Designing a minibinder against a Glomeraceae kinase-like domain-containing protein

The target is a kinase-like domain-containing protein from Glomeraceae.

Target sequence: MVTIELEGEAKERYAIIRSYSYGEELNVLKVYELTKQKTNYVIKKYNTKEGFERESQMLKELNGAKNITQMVDYYPSQSIIVCECALYDLETFLSHQNDSQRHEEKGSIIKDIVSGLSELKKHNIVHTELAPKNIMYFQEKDGYTENWKLIDFDTACFAGSYYAKIKMNYSAPEVIRAHEEGIKIKADFTMDMFTFGLVLYFLEKGIFFA

Starting binder sequence: DDDDDDFGDQIFIVVAVVVLIMRLADDDDFGDSERSDEIFQRFAPRFSEKQQELLQVYYERFKEWRRLRKRLRQ

A model of the two together, with the target as the first chain:
Amino acid sequence: MVTIELEGEAKERYAIIRSYSYGEELNVLKVYELTKQKTNYVIKKYNTKEGFERESQMLKELNGAKNITQMVDYYPSQSIIVCECALYDLETFLSHQNDSQRHEEKGSIIKDIVSGLSELKKHNIVHTELAPKNIMYFQEKDGYTENWKLIDFDTACFAGSYYAKIKMNYSAPEVIRAHEEGIKIKADFTMDMFTFGLVLYFLEKGIFFA
Amino acid sequence: DDDDDDFGDQIFIVVAVVVLIMRLADDDDFGDSERSDEIFQRFAPRFSEKQQELLQVYYERFKEWRRLRKRLRQ
């Protein structure tokens, strides 16, 4: 059994509740903060400094952005990012909805996604991995505000930079073609916008791409 | 710069393209570009000339995406 351990200040501040995933490059943990907030968070523990730096820099740029997950702390010596803890993702939520429920909820979902995309546009950031699994529902600290937010910025980049990783199911056609041809492609905001259109299609049809 | 309205235009057009795509998806008519183009040609004139240019771009991207997805599933 592989066990992930926290060290130093992070060990004293967070108790591991469970692992969401183990990977070669990134481990994702649900944690409880013991000292100040006394609530749940997510820790992303990177196995490389490069991965940590890429995502932490994006999350710093997006600090305070509406409908974007927020980094609440980070520990560079351990390559650790601490983020808000979501309740559930859009794919899981919709899989439990019938047509009537889905149509009743879609307006608020769309509004929150558009707000998040607007923030990315303002910061010249392309998410690159927009998909129902990366749209998650959060309850804010006031206990009354709940909203959908974009998560997972480990492959995000500034427009004009090259894509680091390509996911085929929700990618724009030019991205898919570049991947198949083994060539690099520069990120552009209209690639996220196309993917938003696919998410809208899902909200209307209730069918996810496999 | 002067394209702050561009985000809103993109959102509006993407929504419009999804409406069009839903008409195509209900017909089980995979790969019939002549029928989908006919529906698009009746749909597009409801928009301004500038909007029609953007609508055409997203419509062509969706058609290409469908072809790529269809090929990969086979």

All structures and binding outcomes here are computed predictions, and none has been checked by experiment.

1. In the R61F mutant, predicted recognition of the target is far poorer than for the starting design, which remains the baseline. The binder's R61, on helix 3, lies against target P173, T190 and F194, forms a salt bridge with E174 and hydrogen bonds to the T190 backbone. With phenylalanine there, the binder has no reliable modelled placement. A rigid ring probably fits badly where a slender, flexible chain sat, and it cannot supply either polar interaction.

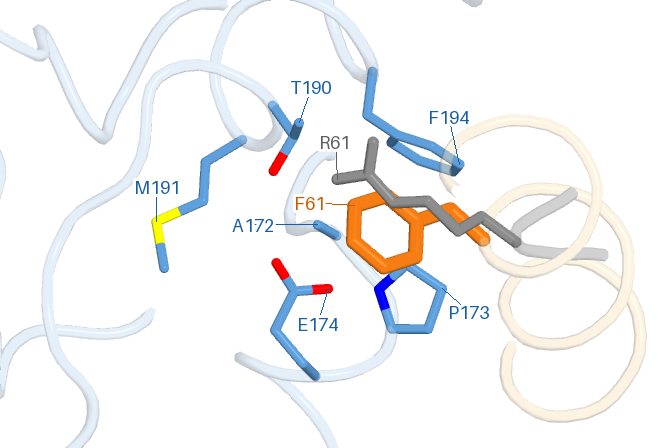
R61F near target P173, E174, T190 and F194, with the old side chain gray, the new one orange and target residues blue. Only one of the repeated predictions is pictured each time, with dashes for its possible hydrogen bonds; the text follows the consensus of the predictions, so the two can differ.

2. The W65E mutant is predicted to bind far more weakly than the baseline, and it is dropped. The binder's W65, one turn further along helix 3, covers target P173, F194, L198 and F209, whereas the glutamate version yields no trustworthy complex. The likely problem is that a small, charged side chain gives up that nonpolar coverage and is costly to pull out of water.

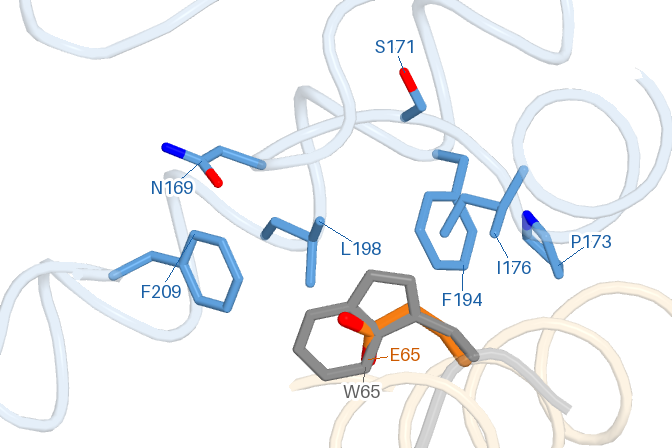
W65E beside target P173, F194, L198 and F209.

3. Carrying F7Y, the binder is predicted to bind like the baseline, so F7 stays. This helix 1 phenylalanine touches target V114, L117, S118, K121 and M193, of which tyrosine keeps L117, K121 and M193. Elsewhere, binder F62 gains target F194 and G197, while binder V14 loses target F196. The retained ring seems to do enough of the original job.

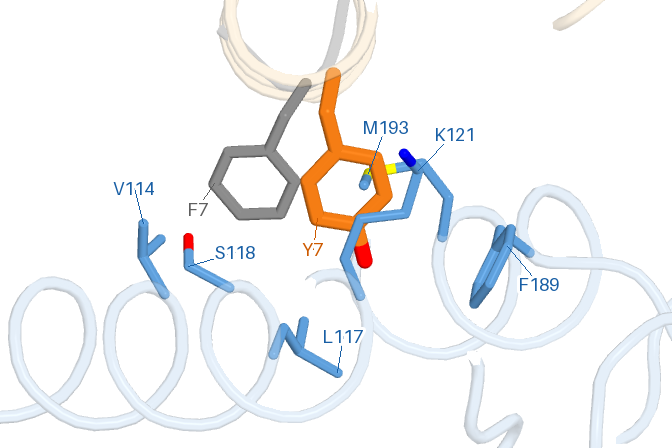
F7Y among target V114, L117, S118, K121 and M193.

4. With Q10M, modelled recognition of the target is intact but no better, and the baseline is unchanged. The binder's Q10, on helix 1, rests on target M193, and methionine reaches target F189 as well. Binder Y58 adds a hydrogen bond to the backbone of target F194, which binder F62 now also touches. These extra contacts bring no evident benefit.

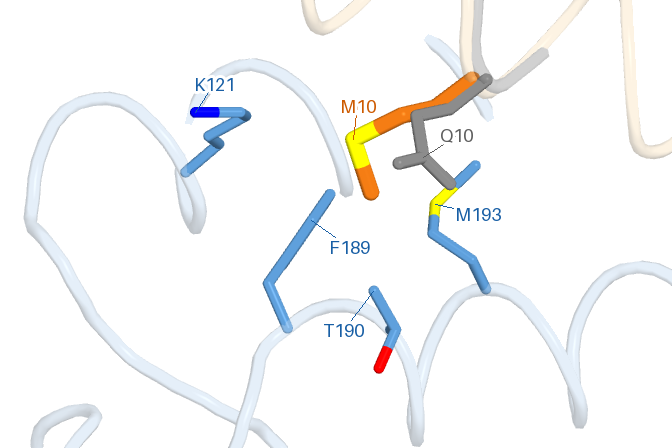
Q10M next to target F189 and M193.

5. The Y58S, R61A, E64D mutant is expected to bind far more weakly than the baseline and is discarded. All three replacements shorten helix 3 side chains. Binder Y58 normally meets target M193 and F194, while binder R61 and E64 flank target P173 and form salt bridges with target E174 and R177, respectively. No convincing bound arrangement remains, plausibly because so much reach is lost at once, though the individual effects cannot be separated.

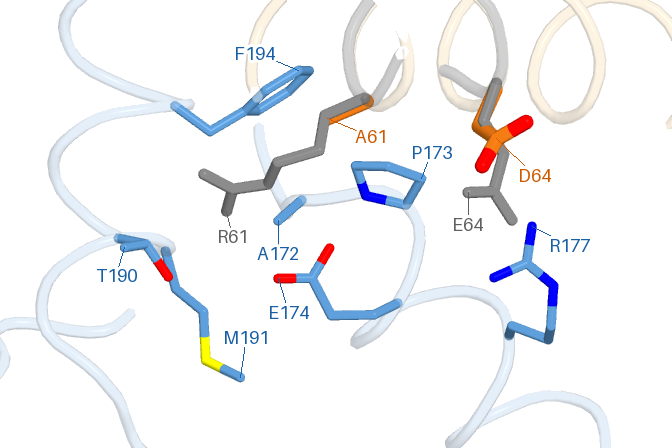
R61A and E64D with target P173, E174, R177 and F194.

6. Carrying I11W, R61T and R69K, the binder is predicted to bind far worse, so the baseline stands. On helix 1, I11 fits against target V114, M193 and F196, but tryptophan meets T190 and M193. Binder T61 keeps target P173 and F194 without the arginine's polar links, and binder K69 keeps target F209 but lacks the hydrogen bond to N169. The whole binder shifts, its F12 taking over target V114 and L117 from its F7. The bulky tryptophan may drive this movement, but it is not tested alone.

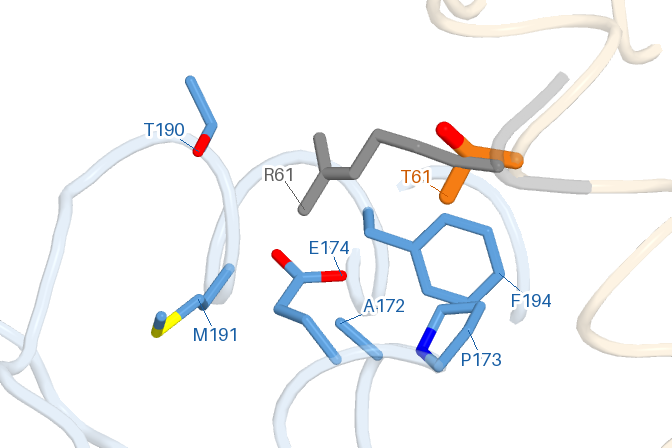
R61T facing target P173, E174, T190 and F194.

7. In the F7S, Y58F, R69I mutant, computed recognition is poorer, and none of the replacements is kept. Binder S7 touches only target K121, giving up the ring's contacts with V114, L117, S118 and M193. Binder F58 meets target F194 and G197 in place of M193 and F194, and binder I69 retains target F209 without bonding to N169. Since tyrosine is tolerated at position 7, losing the ring is a reasonable suspect, although the other replacements may contribute.

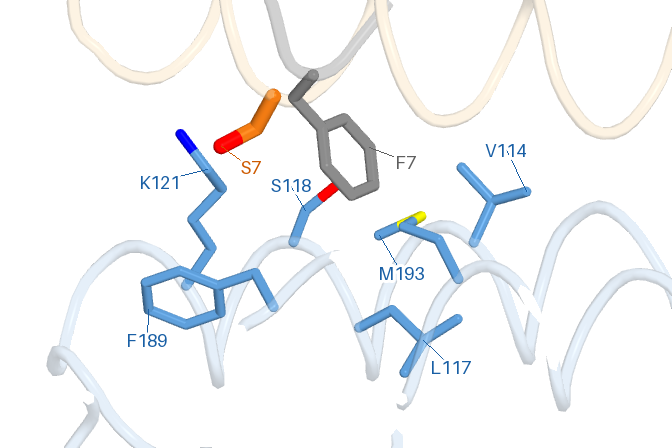
F7S alongside target V114, L117, K121 and M193.

8. The M22I mutant is predicted to bind more strongly, and it becomes the new baseline. On helix 1, isoleucine touches the same target residues as methionine: Y201, E204 and K205. The gains appear elsewhere, with binder I21 reaching target F209 and binder F62 reaching target F194 and G197. A stiffer, branched side chain may help seat the helices. However, F7Y produces the same F62 contacts without benefit, so the contacts explain this only in part.

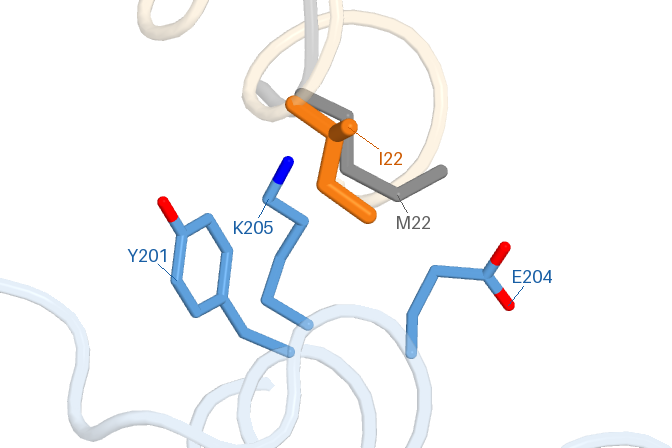
M22I against target Y201, E204 and K205.

9. With Q10P, R61N and L72R added to the M22I baseline, the binder is modelled to bind far worse, and the set is rejected. In the baseline, binder Q10 contacts target M193, binder R61 spans target P173, E174, T190 and F194, and binder L72 only grazes target M168, I176 and E180. The mutant cannot be placed on the target with any certainty. Proline may disturb helix 1, and asparagine is probably too short to stand in for arginine.

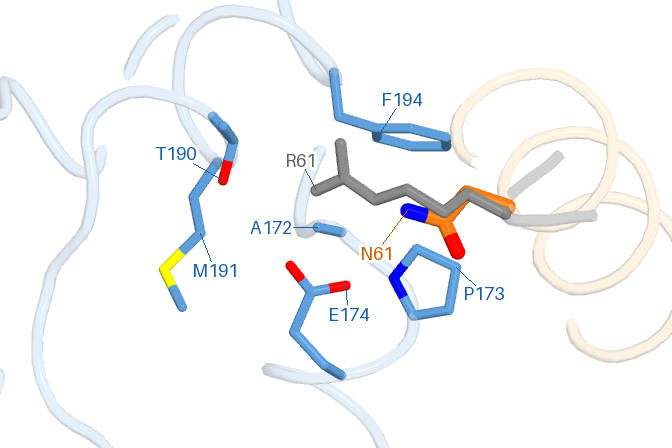
R61N near target P173, E174, T190 and F194.

10. In the D3V, V18I, I21N mutant, predicted recognition is far poorer, leaving the baseline in place. Binder position 3, in a loop, only brushes target K121 either way, and I18 keeps the valine's contacts with target G197, L200 and Y201. Binder N21, however, loses the isoleucine's contact with target F209. Although binder F30 gains target Y201, helix 1 loosens: V14 leaves target F196, I22 leaves target K205, and the salt bridge from D26 to target K205 breaks. A polar residue on this nonpolar face is a plausible cause, as is crowding at position 18.

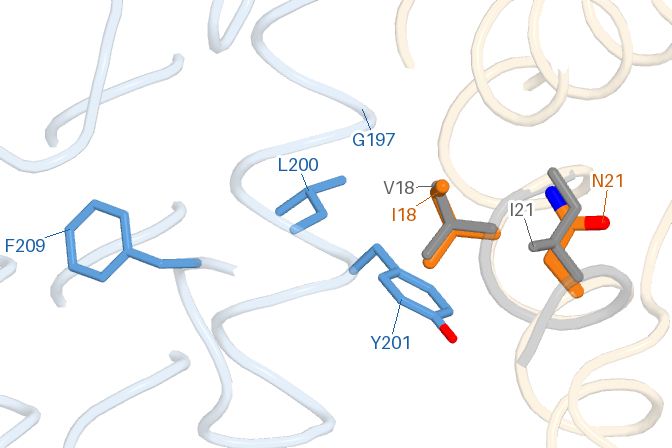
V18I and I21N with target G197, L200, Y201 and F209.

11. The E60D, W65Y, R66Y mutant is expected to bind more strongly, and all three helix 3 replacements join M22I in the baseline. Binder position 60 has no lasting target contact before or after. Binder Y65 keeps target P173, F194, L198 and F209, trading F208 and a hydrogen bond to the S171 backbone for I176 and A210. Binder Y66 stays on target F209 but lacks the arginine's hydrogen bond to the A210 backbone, a bond that binder R73 now makes. The two tyrosines may suit this largely nonpolar patch, but no single replacement can be credited.

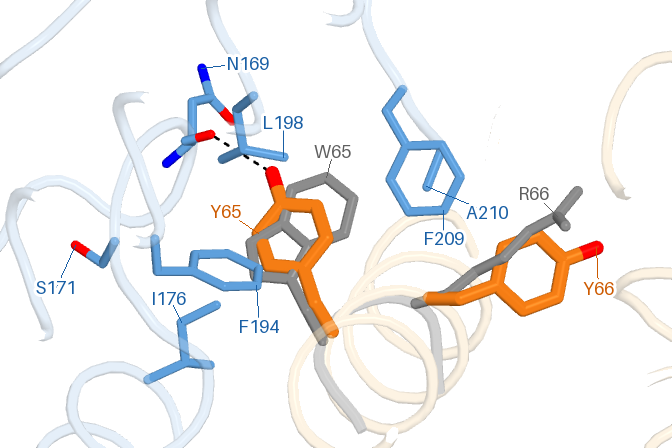
W65Y and R66Y beside target I176, F194, L198, F209 and A210.

12. Carrying R69Q, the binder is predicted to bind like this updated baseline, so R69 is retained. The helix 3 arginine hydrogen bonds to target N169, whereas glutamine bonds to the backbone of target M168, and both touch A210. Binder L72 also settles onto target M168. One polar contact with this target loop apparently serves as well as another.

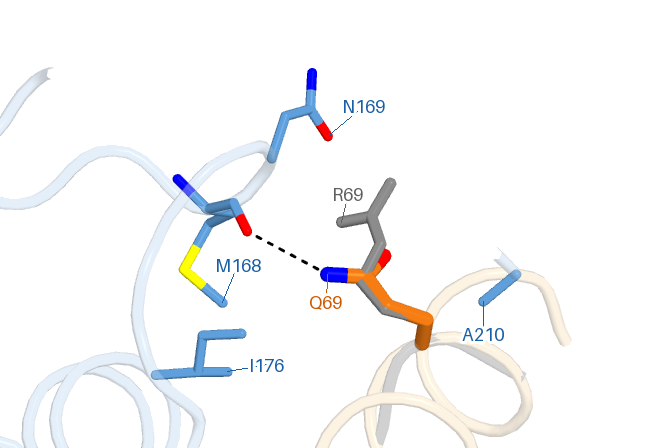
R69Q by target M168, N169 and A210.

13. In the F7Y, I11L, L68A mutant, modelled recognition is poorer, and the baseline holds. Binder Y7 leaves target V114 and L117, gaining F189 and a hydrogen bond to the S118 backbone. Binder L11 keeps the isoleucine's partners, target V114, M193 and F196. On helix 3, shrinking L68 to alanine preserves target I176 but loses P173 and R177. F7Y alone is neutral in the starting design, which points toward the lost leucine bulk or the altered shape at position 11, without settling the matter.

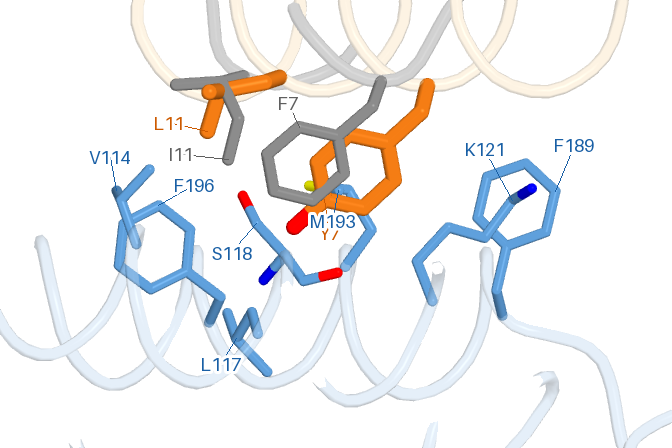
F7Y and I11L among target V114, L117, S118, M193 and F196.

14. The F30W, R61Y, F62L mutant is predicted to show far weaker binding than the baseline and is set aside. The binder's loop residue F30 normally touches target F209, its F62 covers target F194, G197 and F209, and its R61 pairs with target E174. The mutant has no dependable binding geometry. This echoes R61F and suggests again that position 61 accommodates a ring poorly, though the other replacements could add to the damage.

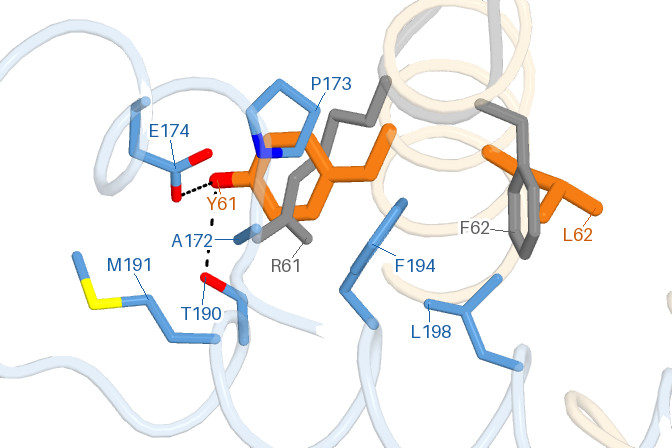
R61Y and F62L near target P173, E174, F194 and L198.

15. Carrying V18T, Y58T and R69L, the binder is computed to bind worse, so these are not taken forward. Binder T18 holds target L200 and Y201 but loses G197. Binder T58 makes no stable contact where tyrosine reached target M193 and F194. Binder L69 gives up the hydrogen bond to target N169 and only skims F208, F209 and A210. Since other mutants tolerate changes at position 69, thinner nonpolar packing at 18 and 58 seems the likelier explanation.

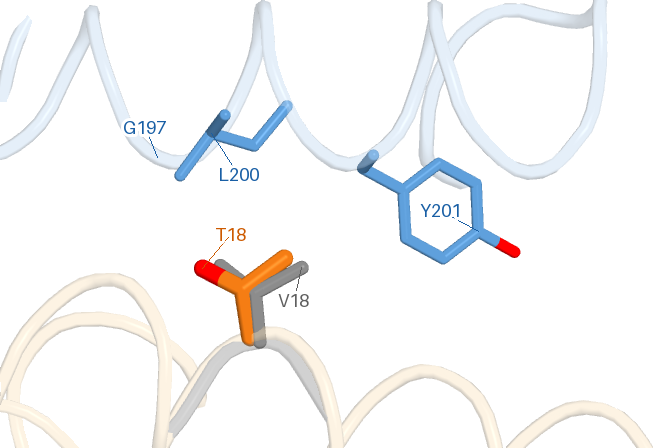
V18T facing target G197, L200 and Y201.

16. In the F62Y mutant, predicted recognition is about the same, and the baseline keeps F62. On helix 3, tyrosine stays on target F194 and hydrogen bonds to its backbone, while exchanging G197 and F209 for L198. Target A210 passes from binder Y65 to Y66, and binder A25 loses target Y201. The new hydrogen bond may just offset the lost packing and the cost of burying a hydroxyl.

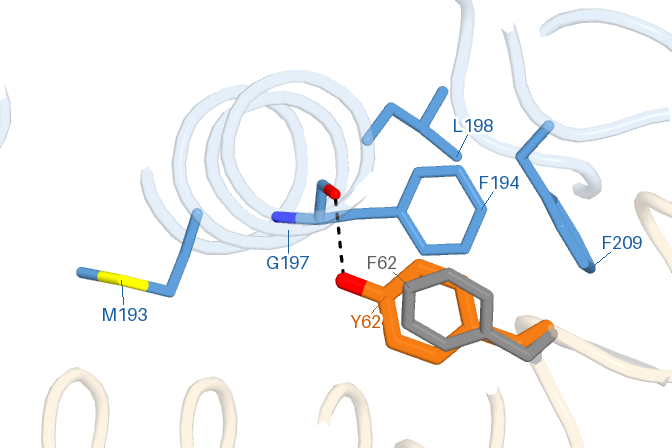
F62Y with target F194, G197, L198 and F209.

17. The R61M, F62Y, R69M mutant is expected to bind on par with the baseline and is not adopted. Binder M61 keeps target P173 and F194 but loses T190 and the E174 salt bridge. Binder Y62 again bonds to the target F194 backbone, and binder M69 touches target A210 without bonding to N169. The polar links of both arginines therefore look dispensable in this setting. Given the results with rings and short residues, length and flexibility may be what matters most at position 61.

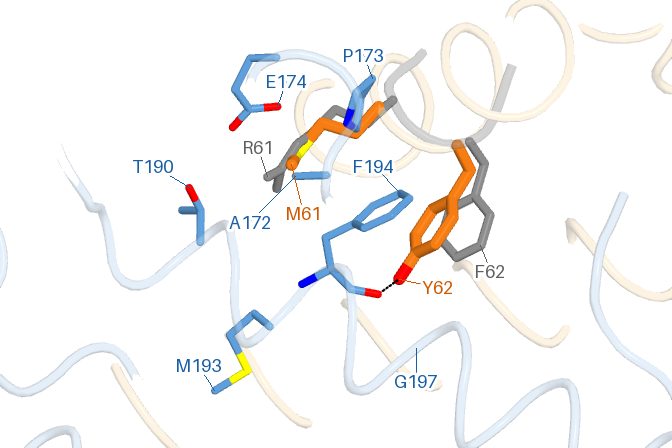
R61M and F62Y beside target P173, E174, T190 and F194.

18. Carrying Q10E, the binder is predicted to bind like the baseline, which stays as it is. Glutamate rests on target M193 just as glutamine does. Binder Y65 gains a hydrogen bond to the target F209 backbone and loses A210, while binder A25 and R61 lose target Y201 and P173, respectively. With both methionine and glutamate tolerated, position 10 probably sits at a partly exposed edge.

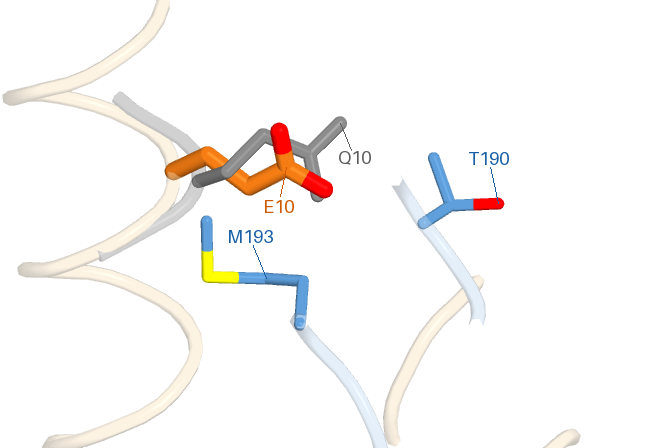
Q10E next to target T190 and M193.

The best design overall is mutant 11, which carries M22I, E60D, W65Y and R66Y. It is predicted to bind far better than the starting design, and its interface is modelled with confidence.

Final binder sequence: DDDDDDFGDQIFIVVAVVVLIIRLADDDDFGDSERSDEIFQRFAPRFSEKQQELLQVYYDRFKEYYRLRKRLRQ

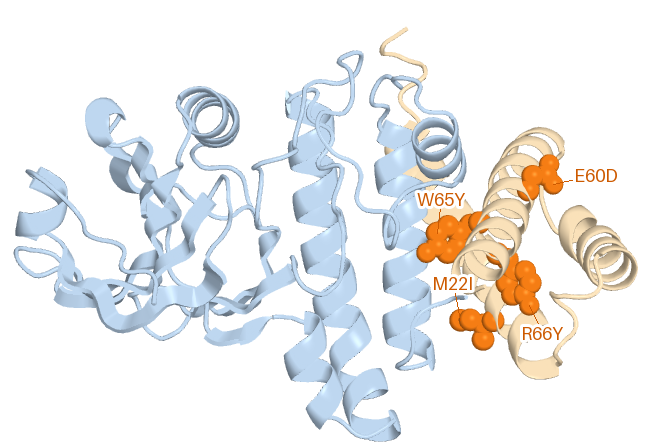
The final complex, with the target pale blue, the binder pale orange and the side chains of M22I, E60D, W65Y and R66Y as orange spheres.

For this target, the predictions favor a broad nonpolar face built from binder helices 1 and 3. On helix 1, that means an aromatic ring at position 7 near target L117 and M193, and aliphatic residues at 11, 14, 18 and 21 along target V114, M193, F196, L200, Y201 and F209. Isoleucine is preferred to methionine at 22, the only gain traced to a single replacement.

On helix 3, they favor aromatics at 58, 62, 65 and 66 around target F194, L198 and F209, leucine at 68, and a long, flexible side chain at 61 against target P173 and F194. Arginine fills that role, as does methionine in one combination. Salt bridges from binder D5, D26 and E64 to target K121, K205 and R177, respectively, border this face, though none is tested alone. Binder positions 10 and 69 allow some variety, and extra hydrogen bonds do not by themselves improve predicted binding.

The clearest things to avoid are a ring at binder position 61 and an acidic residue at 65. Combined replacements also argue, less directly, against short side chains at 7, 58, 61 and 68, polar ones at 18 and 21, tryptophan at 11 and proline within helix 1.